# A nanobody interface with archaeal elongation factor 1-beta

The target is elongation factor 1-beta from Archaea.

Target sequence: MNGMGRLITRVKIMPADIDVNLDALVEKVKGKMPDGVQVKRYSKEPIAFGINALLLDMVMDEDTADTDSLEEGLRSIDGVGEVEIVSMSRESARL

Starting nanobody, numbered sequentially rather than by an antibody scheme: QVQLQESGGGLVQAGDSLRLSCTTSGSLSGFPFVGWFRQAPGEEREFGASIFGPSLKYYADSVKGRFTISRDNAKNTVYLQMNSLKAEDTAVYYCAALLSSSSEEIEELFYWGQGTQVTVSS

Co-folded model of the target and the binder:
């Protein structure tokens, strides 16, 4: 067993416009993630006014994780307005 | 407590412009999401425009291209520049700010101003 686990990085994405389809945006994100990074789950977080943020839990290897590159990559996707890293936690510590 | 105060409303003619201001008693930089809503008589309050952080702006379709939202954190003020006003823009305009809590807190706090009346005559 290696001494490194996996990280779960929770990311909040604000859409670029009200009319951005968040389910479609998730598919774009999945298609553009580098090897070793995957979307574990997502949800839509109501902010107000009918605007939802996209909340992603992303799994990546701790030894190759690069949150600056992840953030830049996410911001480059059409339909993404802003990106915020909400939290990071180590997946393997409990088991 | 943080209070929001709208100003700049009034009576104008169709085609005119107005600039609304929303000033906070506390630091505006603590409110990543600030917006303008409006409520015409007998209608529900509807979204007009909002700004997230320094530059991400959202507009309702009914005002897109005519209204511009901006913020000046040094003055603790958010502006709504309203151009090419129409009779259907007649409403009470409310400023609202959302304080997003930490990752441990899910409750979101909206602070609302008292509103400023905008009346557009044809």
């Amino acid at each position: 067993m290696n001494g490194m686990g996996r990280l779960i990085t929770r990311v909040k994405i604000m859409p670029a416009d009200i009319d951005v389809n968040l389910d479609a945006l998730v598919e774009k994100v999945k298609g553009k993630m580098p090897d070793g990074v995957q979307v574990k789950r997502y949800s839509k977080e109501p902010i107000a006014f009918g605007i939802n943020a996209l909340l992603l839990d992303m799994v990546m290897d701790e030894d190759t994780a690069d949150t600056d590159s992840l953030e830049e990559g996410l911001r480059s996707i059409d339909g993404v307005g802003e990106v915020e890293i909400v939290s990071m936690s180590r997946e393997s510590a409990r088991l | 407590q943080v209070q929001l105060q709208e100003s700049g409303g009034g009576l104008v003619q169709a085609g005119d412009s107005l600039r609304l201001s929303c000033t906070t008693s506390g630091s505006l930089s603590g409110f990543p999401f600030v917006g303008w809503f409006r409520q015409a008589p007998g209608e529900e309050r509807e979204f007009g425009a909002s700004i997230f952080g320094p530059s991400l702006k959202y507009y309702a379709d009914s005002v897109k291209g005519r209204f511009t939202i901006s913020r000046d954190n040094a003055k603790n003020t958010v502006y709504l520049q309203m151009n090419s006003l129409k009779a259907e823009d007649t409403a009470v305009y409310y400023c609202a700010a959302l304080l997003s809590s930490s990752s441990e807190e899910i409750e979101e706090l909206f602070y609302w101003g008292q509103g400023t009346q905008v009346t557009v005559s044809s």

However plausible they appear, all structures and binding effects described here are computed, not measured.

## The CDR loops and target residues 45–51

The first candidate, with arginine in place of Leu99 in the binder's CDR3, is predicted to bind more weakly than the starting design. Leu99 has no stable contact with the target, and the variant cannot be placed reliably, so contacts do not explain the loss. The starting design remains the current lead.

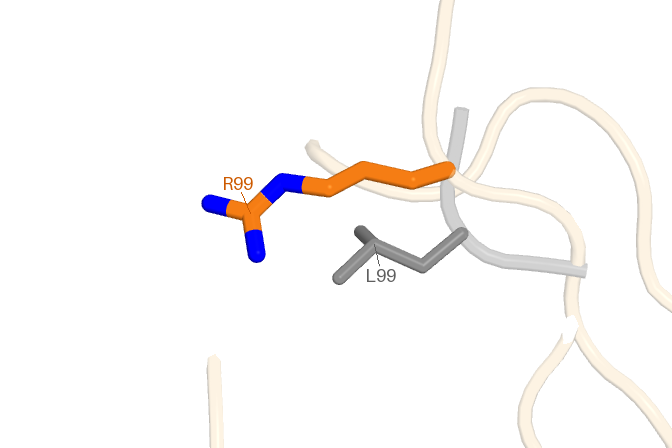
Arginine in place of Leu99, with no target residue near enough to draw; in the close-ups, old side chains are gray, new ones orange and target residues blue. In every panel, a dashed line is a polar contact in that particular model; the text goes by what most predictions agree on, which may be fewer bonds.

Serine in place of Phe33, leucine in place of Phe52, arginine in place of Glu108 and tyrosine in place of Phe110 are together predicted to strengthen binding. In CDR1, Ser33 gives up the ring's packing against target Ile47 and Phe49, while CDR2 position 52 shifts from target Met14 to Ile47, Ala48 and Ile51. In CDR3, Arg108 hydrogen-bonds to the target backbone at Pro46 and Ile47, which glutamate only grazed, and Tyr110 adds a backbone hydrogen bond to its contact with target Phe49. These bonds may contribute, but no replacement is isolated. All four enter the current lead.

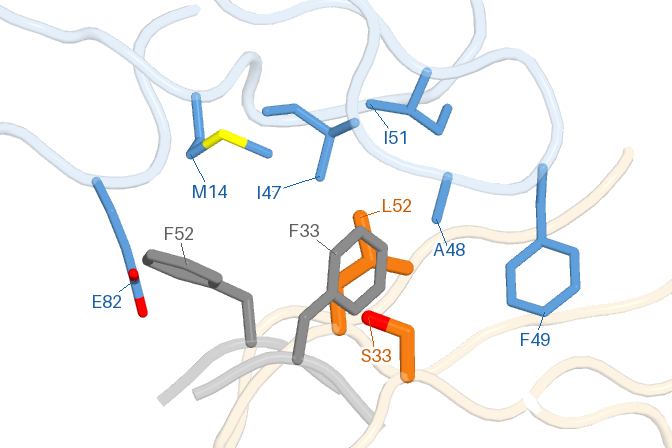
Leucine in place of Phe52 and serine in place of Phe33, with target Met14, Ile47, Ala48, Phe49 and Ile51.

Binding is predicted to tighten again with valine in place of Ser33, phenylalanine in place of Leu52, valine in place of Leu98 and threonine in place of Tyr110. Val33 rests against target Ala48 and Phe49, which serine only brushed. The restored Phe52 reaches target Met14 while keeping Ile47, Ala48 and Ile51, and CDR3 position 98 moves from target Ala48 to Phe49. Better nonpolar packing plausibly outweighs the hydrogen bond lost with Tyr110. This candidate becomes the current lead.

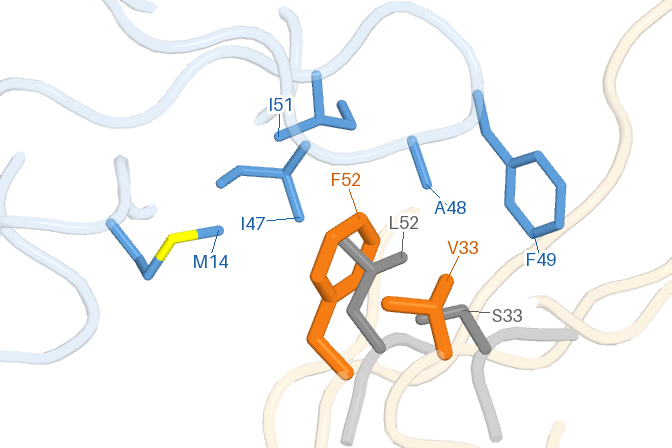
Phenylalanine in place of Leu52 and valine in place of Ser33, beside target Met14, Ile47, Ala48, Phe49 and Ile51.

## CDR2 and the surface beneath it

With asparagine in place of Leu56, the binder is predicted to bind far more weakly. Leucine lies against target Met14, Gly81 and Glu82; asparagine loses Gly81 and gains a hydrogen bond to Glu82. That bond probably fails to repay the cost of stripping water from an amide and giving up hydrophobic cover. Leu56 stays.

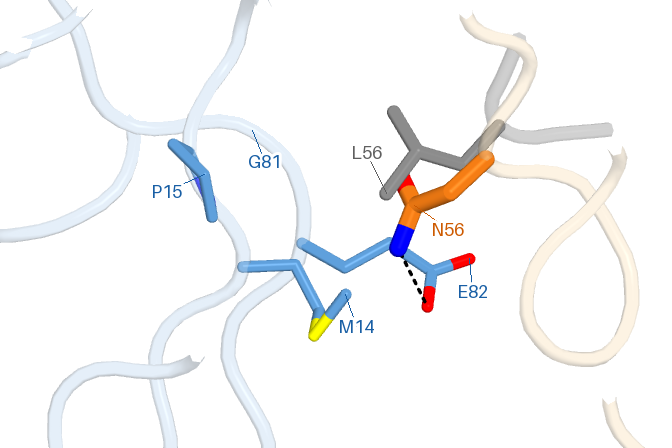
Asparagine in place of Leu56, near target Met14, Pro15, Gly81 and Glu82.

Leucine in place of Ser50 is predicted to weaken binding sharply. It keeps serine's contact with target Phe49 and adds Ile51, while the binder's Phe47, Thr110 and Trp112 also gain contacts. The added contacts do not account for the result, although a larger side chain may crowd this site. Serine is retained.

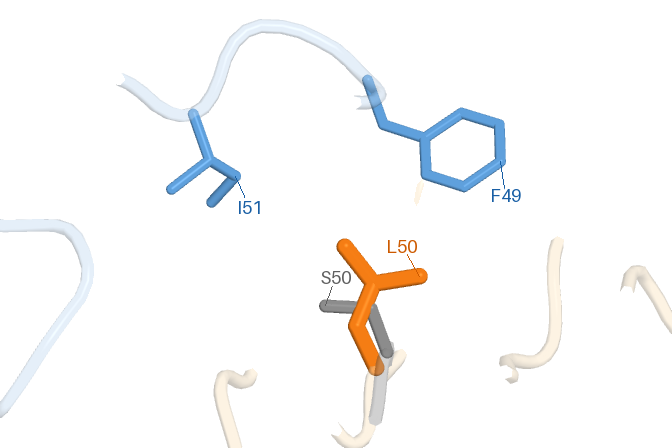
Leucine in place of Ser50, with target Phe49 and Ile51.

A candidate combining tryptophan in place of Ser50, valine in place of Leu56, histidine in place of Glu105 and tryptophan in place of Arg108 is predicted to bind much worse. It has no dependable modelled position. In the current lead, Arg108 forms a salt bridge with target Glu45, which tryptophan cannot supply. Bulk at 50 and a shorter side chain at 56 are also possible causes, and the candidate is dropped.

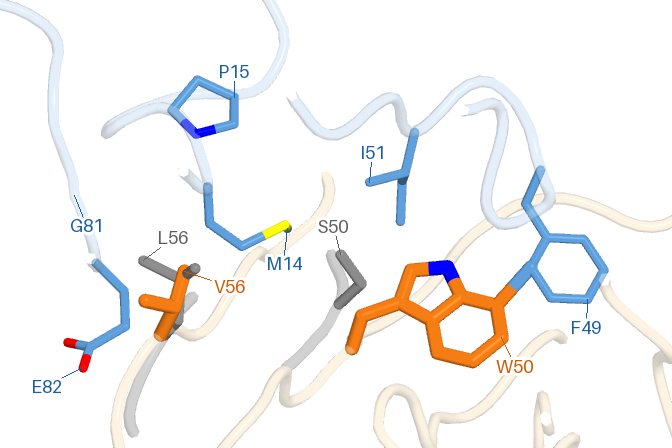
Valine in place of Leu56 and tryptophan in place of Ser50, shown with target Met14, Phe49, Ile51, Gly81 and Glu82.

Glycine in place of Tyr59 is predicted to bind far more weakly. Both residues only skim target Ile18, so direct contacts offer no explanation. Tyrosine, which is kept, may instead support the CDR2 strand that presents the neighbouring Tyr58 to the target.

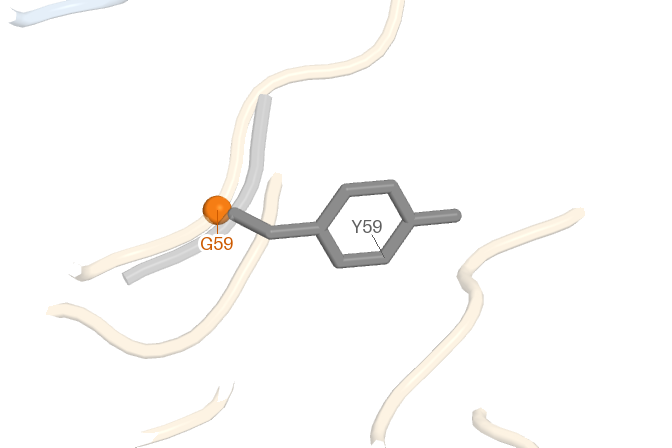
Glycine in place of Tyr59, with no target residue close enough to be drawn.

Much weaker binding is predicted for asparagine in place of Tyr59, leucine in place of Val98, aspartate in place of Glu105 and tryptophan in place of Arg108. How this variant sits on the target is uncertain. It removes both Tyr59 and the Arg108 salt bridge and enlarges a residue that meets target Phe49, so the cause cannot be singled out. The current lead is unchanged.

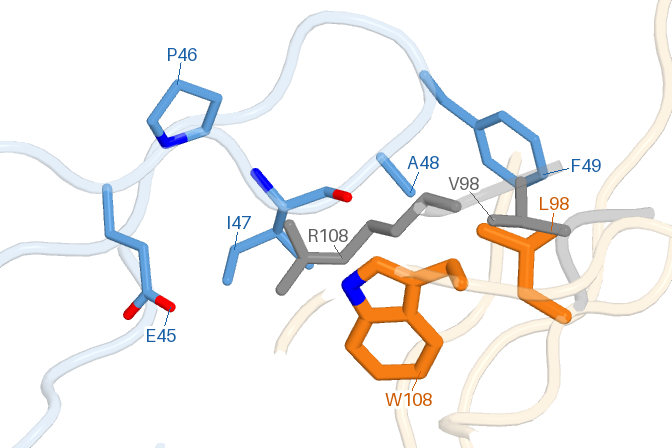
Leucine in place of Val98 and tryptophan in place of Arg108, alongside target residues Glu45 to Phe49.

Phenylalanine in place of Val33, valine in place of Phe52, glycine in place of Tyr58 and arginine in place of Glu105 are jointly predicted to weaken binding greatly. No trustworthy arrangement emerges. In the current lead, Tyr58 hydrogen-bonds to the backbone of target Pro15 and contacts Pro15, Asp17, Ile18 and Ile51. Removing its ring along with that of Phe52 probably hollows out the interface, and the replacements are discarded.

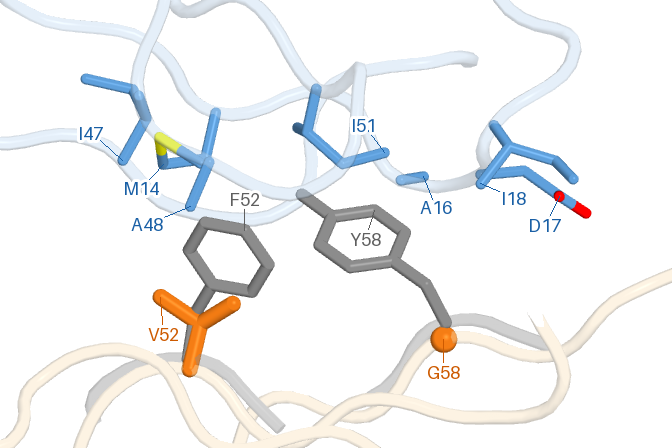
Valine in place of Phe52 and glycine in place of Tyr58, laid onto the earlier design's pose with target Met14, Asp17, Ile18, Ile47 and Ile51.

## Around target Phe49

The candidate with leucine in place of Val34, aspartate in place of Gly53, glycine in place of Ser103 and isoleucine in place of Thr110 is predicted to bind worse. Positions 34 and 110 only graze target Phe49 before and after, and the other two make no lasting target contact. The contacts leave the decline unexplained, and the current lead stands.

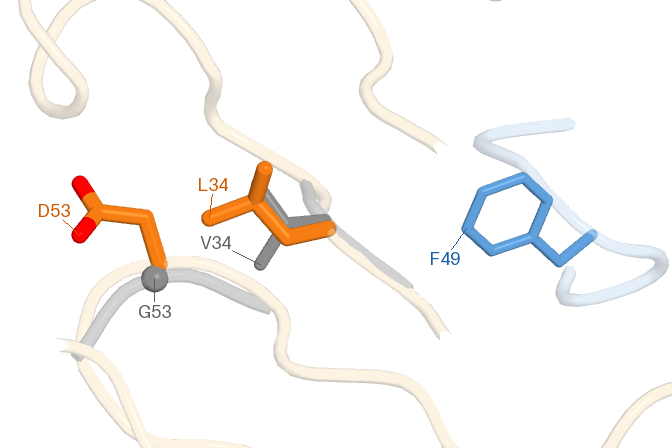
Leucine in place of Val34 and aspartate in place of Gly53, with target Phe49.

For threonine in place of Ser50, valine in place of Tyr59, asparagine in place of Arg108 and isoleucine in place of Thr110, the prediction is far weaker binding. The complex cannot be modelled with confidence. Neutral asparagine cannot form a salt bridge with target Glu45, but positions 50 and 59 have each been sensitive alone and could equally be responsible. None of these is kept.

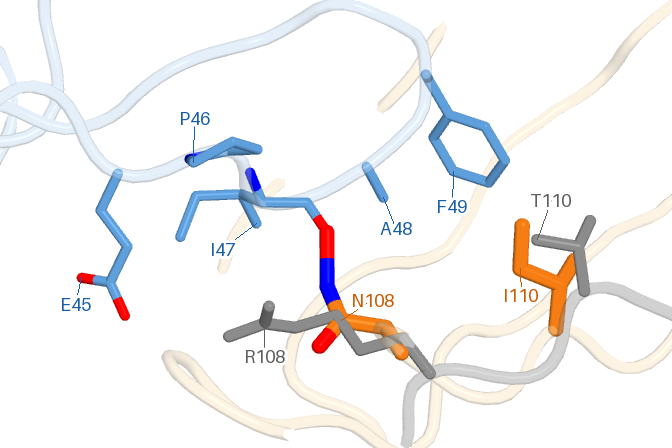
Asparagine in place of Arg108 and isoleucine in place of Thr110, near target residues Glu45 to Phe49.

Leucine in place of Val34, glycine in place of Ser103, glycine in place of Glu104 and serine in place of Glu105 are predicted to weaken binding. Position 34 still only brushes target Phe49, and the three CDR3 positions remain without steady target contacts. A more flexible loop might cost more to order on binding, though the contacts cannot show this. The candidate is set aside.

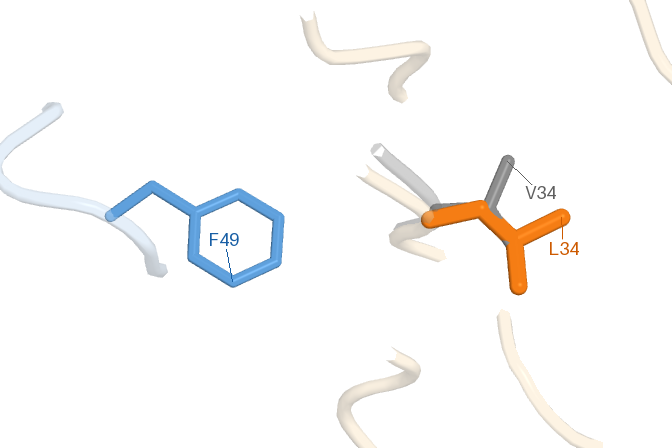
Leucine in place of Val34, beside target Phe49.

With only isoleucine in place of Val98, the binder is predicted to bind more weakly. Isoleucine keeps the contact with target Phe49 and also reaches Ala48. Since this wider contact brings no benefit, the space may suit the smaller valine, which stays.

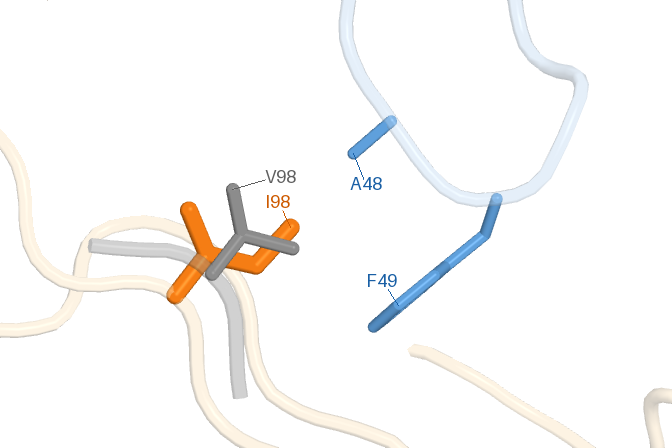
Isoleucine in place of Val98, with target Ala48 and Phe49.

A candidate carrying leucine in place of Tyr58, phenylalanine in place of Ala96, alanine in place of Glu104 and histidine in place of Arg108 is predicted to bind far worse. Its placement is unresolved. Leucine lacks a hydroxyl to bond with target Pro15, phenylalanine adds bulk where Ala96 already meets target Phe49, and mostly neutral histidine is a poor partner for target Glu45. Any of these could matter, and the current lead is retained.

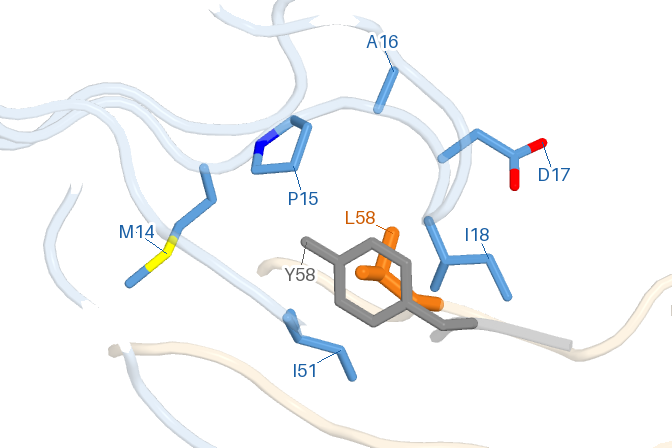
Leucine in place of Tyr58, among target residues Met14 to Ile18 and Ile51.

## CDR1 and target Ile47

Leucine in place of Pro32 is predicted to strengthen binding. Proline has no stable target contact, whereas leucine settles against target Ile47, plausibly burying more nonpolar surface. Elsewhere, binder Lys64 gains a salt bridge with target Asp19 and Thr110 closes onto target Phe49, while Val33 loses target Ala48. These shifts may share in the gain, and Leu32 joins the current lead.

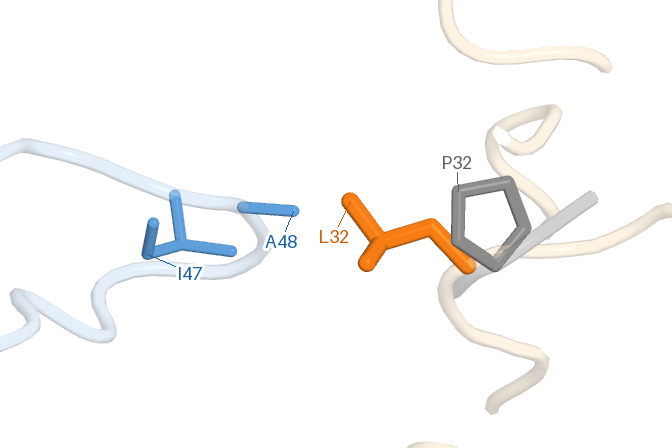
Leucine in place of Pro32, next to target Ile47 and Ala48.

Tyrosine in place of Leu32, isoleucine in place of Val33, proline in place of Phe52 and proline in place of Arg108 are predicted to weaken binding severely. Tyr32 adds a hydrogen bond to target Lys12, Ile33 reaches target Ile47, and binder Pro54 and Ser55 engage target Glu82. However, Pro52 retains only target Met14, and Pro108 loses the bridge to target Glu45. These losses apparently outweigh the gains, so the current lead holds.

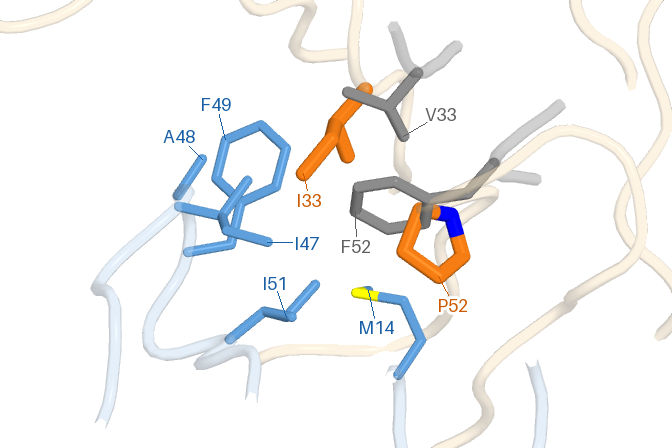
Proline in place of Phe52 and isoleucine in place of Val33, with target Met14, Ile47, Ala48, Phe49 and Ile51.

## The interface as a whole

The best design overall carries Leu32, Val33, Val98, Arg108 and Thr110, with Phe52 restored. It is predicted to bind far more tightly than the starting nanobody, through a confidently modelled interface.

Its sequence: QVQLQESGGGLVQAGDSLRLSCTTSGSLSGFLVVGWFRQAPGEEREFGASIFGPSLKYYADSVKGRFTISRDNAKNTVYLQMNSLKAEDTAVYYCAAVLSSSSEEIERLTYWGQGTQVTVSS

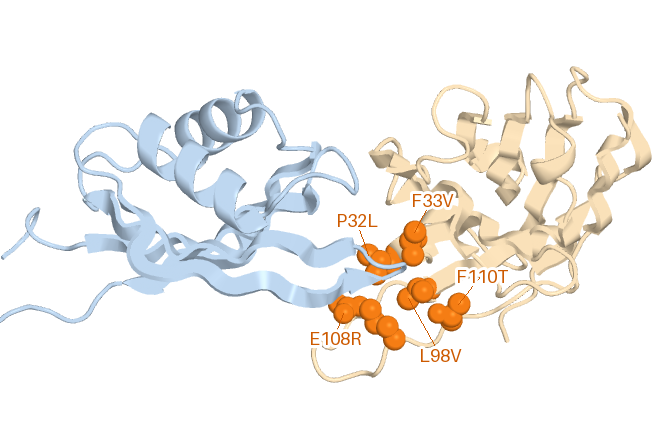
The complete complex, with the target pale blue, the binder pale orange and side chains that differ from the start as orange spheres.

The predictions favor a closely fitted, largely nonpolar surface around target Ile47, Ala48, Phe49 and Ile51. Leucine at binder position 32 covers Ile47, and an aromatic ring at 52 spans this patch to target Met14. Target Phe49 is surrounded by the binder's framework Phe37 and Phe47 and its compact Val33, Ala96, Val98 and Thr110.

On the adjoining surface, they favor hydrophobic Leu56 over target Met14, Gly81 and Glu82, and Tyr58 to combine packing with a hydrogen bond to the target's Pro15 backbone. Positive charge suits the acidic rim, with binder Arg108 facing target Glu45 and binder Lys64 facing target Asp17 and Asp19. Support for Phe52, Tyr58 and Arg108 comes from contacts and combined replacements, and for Lys64 from contacts alone.

Single replacements argue against extra bulk at binder positions 50 and 98, a polar amide at 56, glycine at 59 and arginine at 99. Against this target, the predictions favor good fit over added contacts, and caution even at positions that scarcely meet its surface.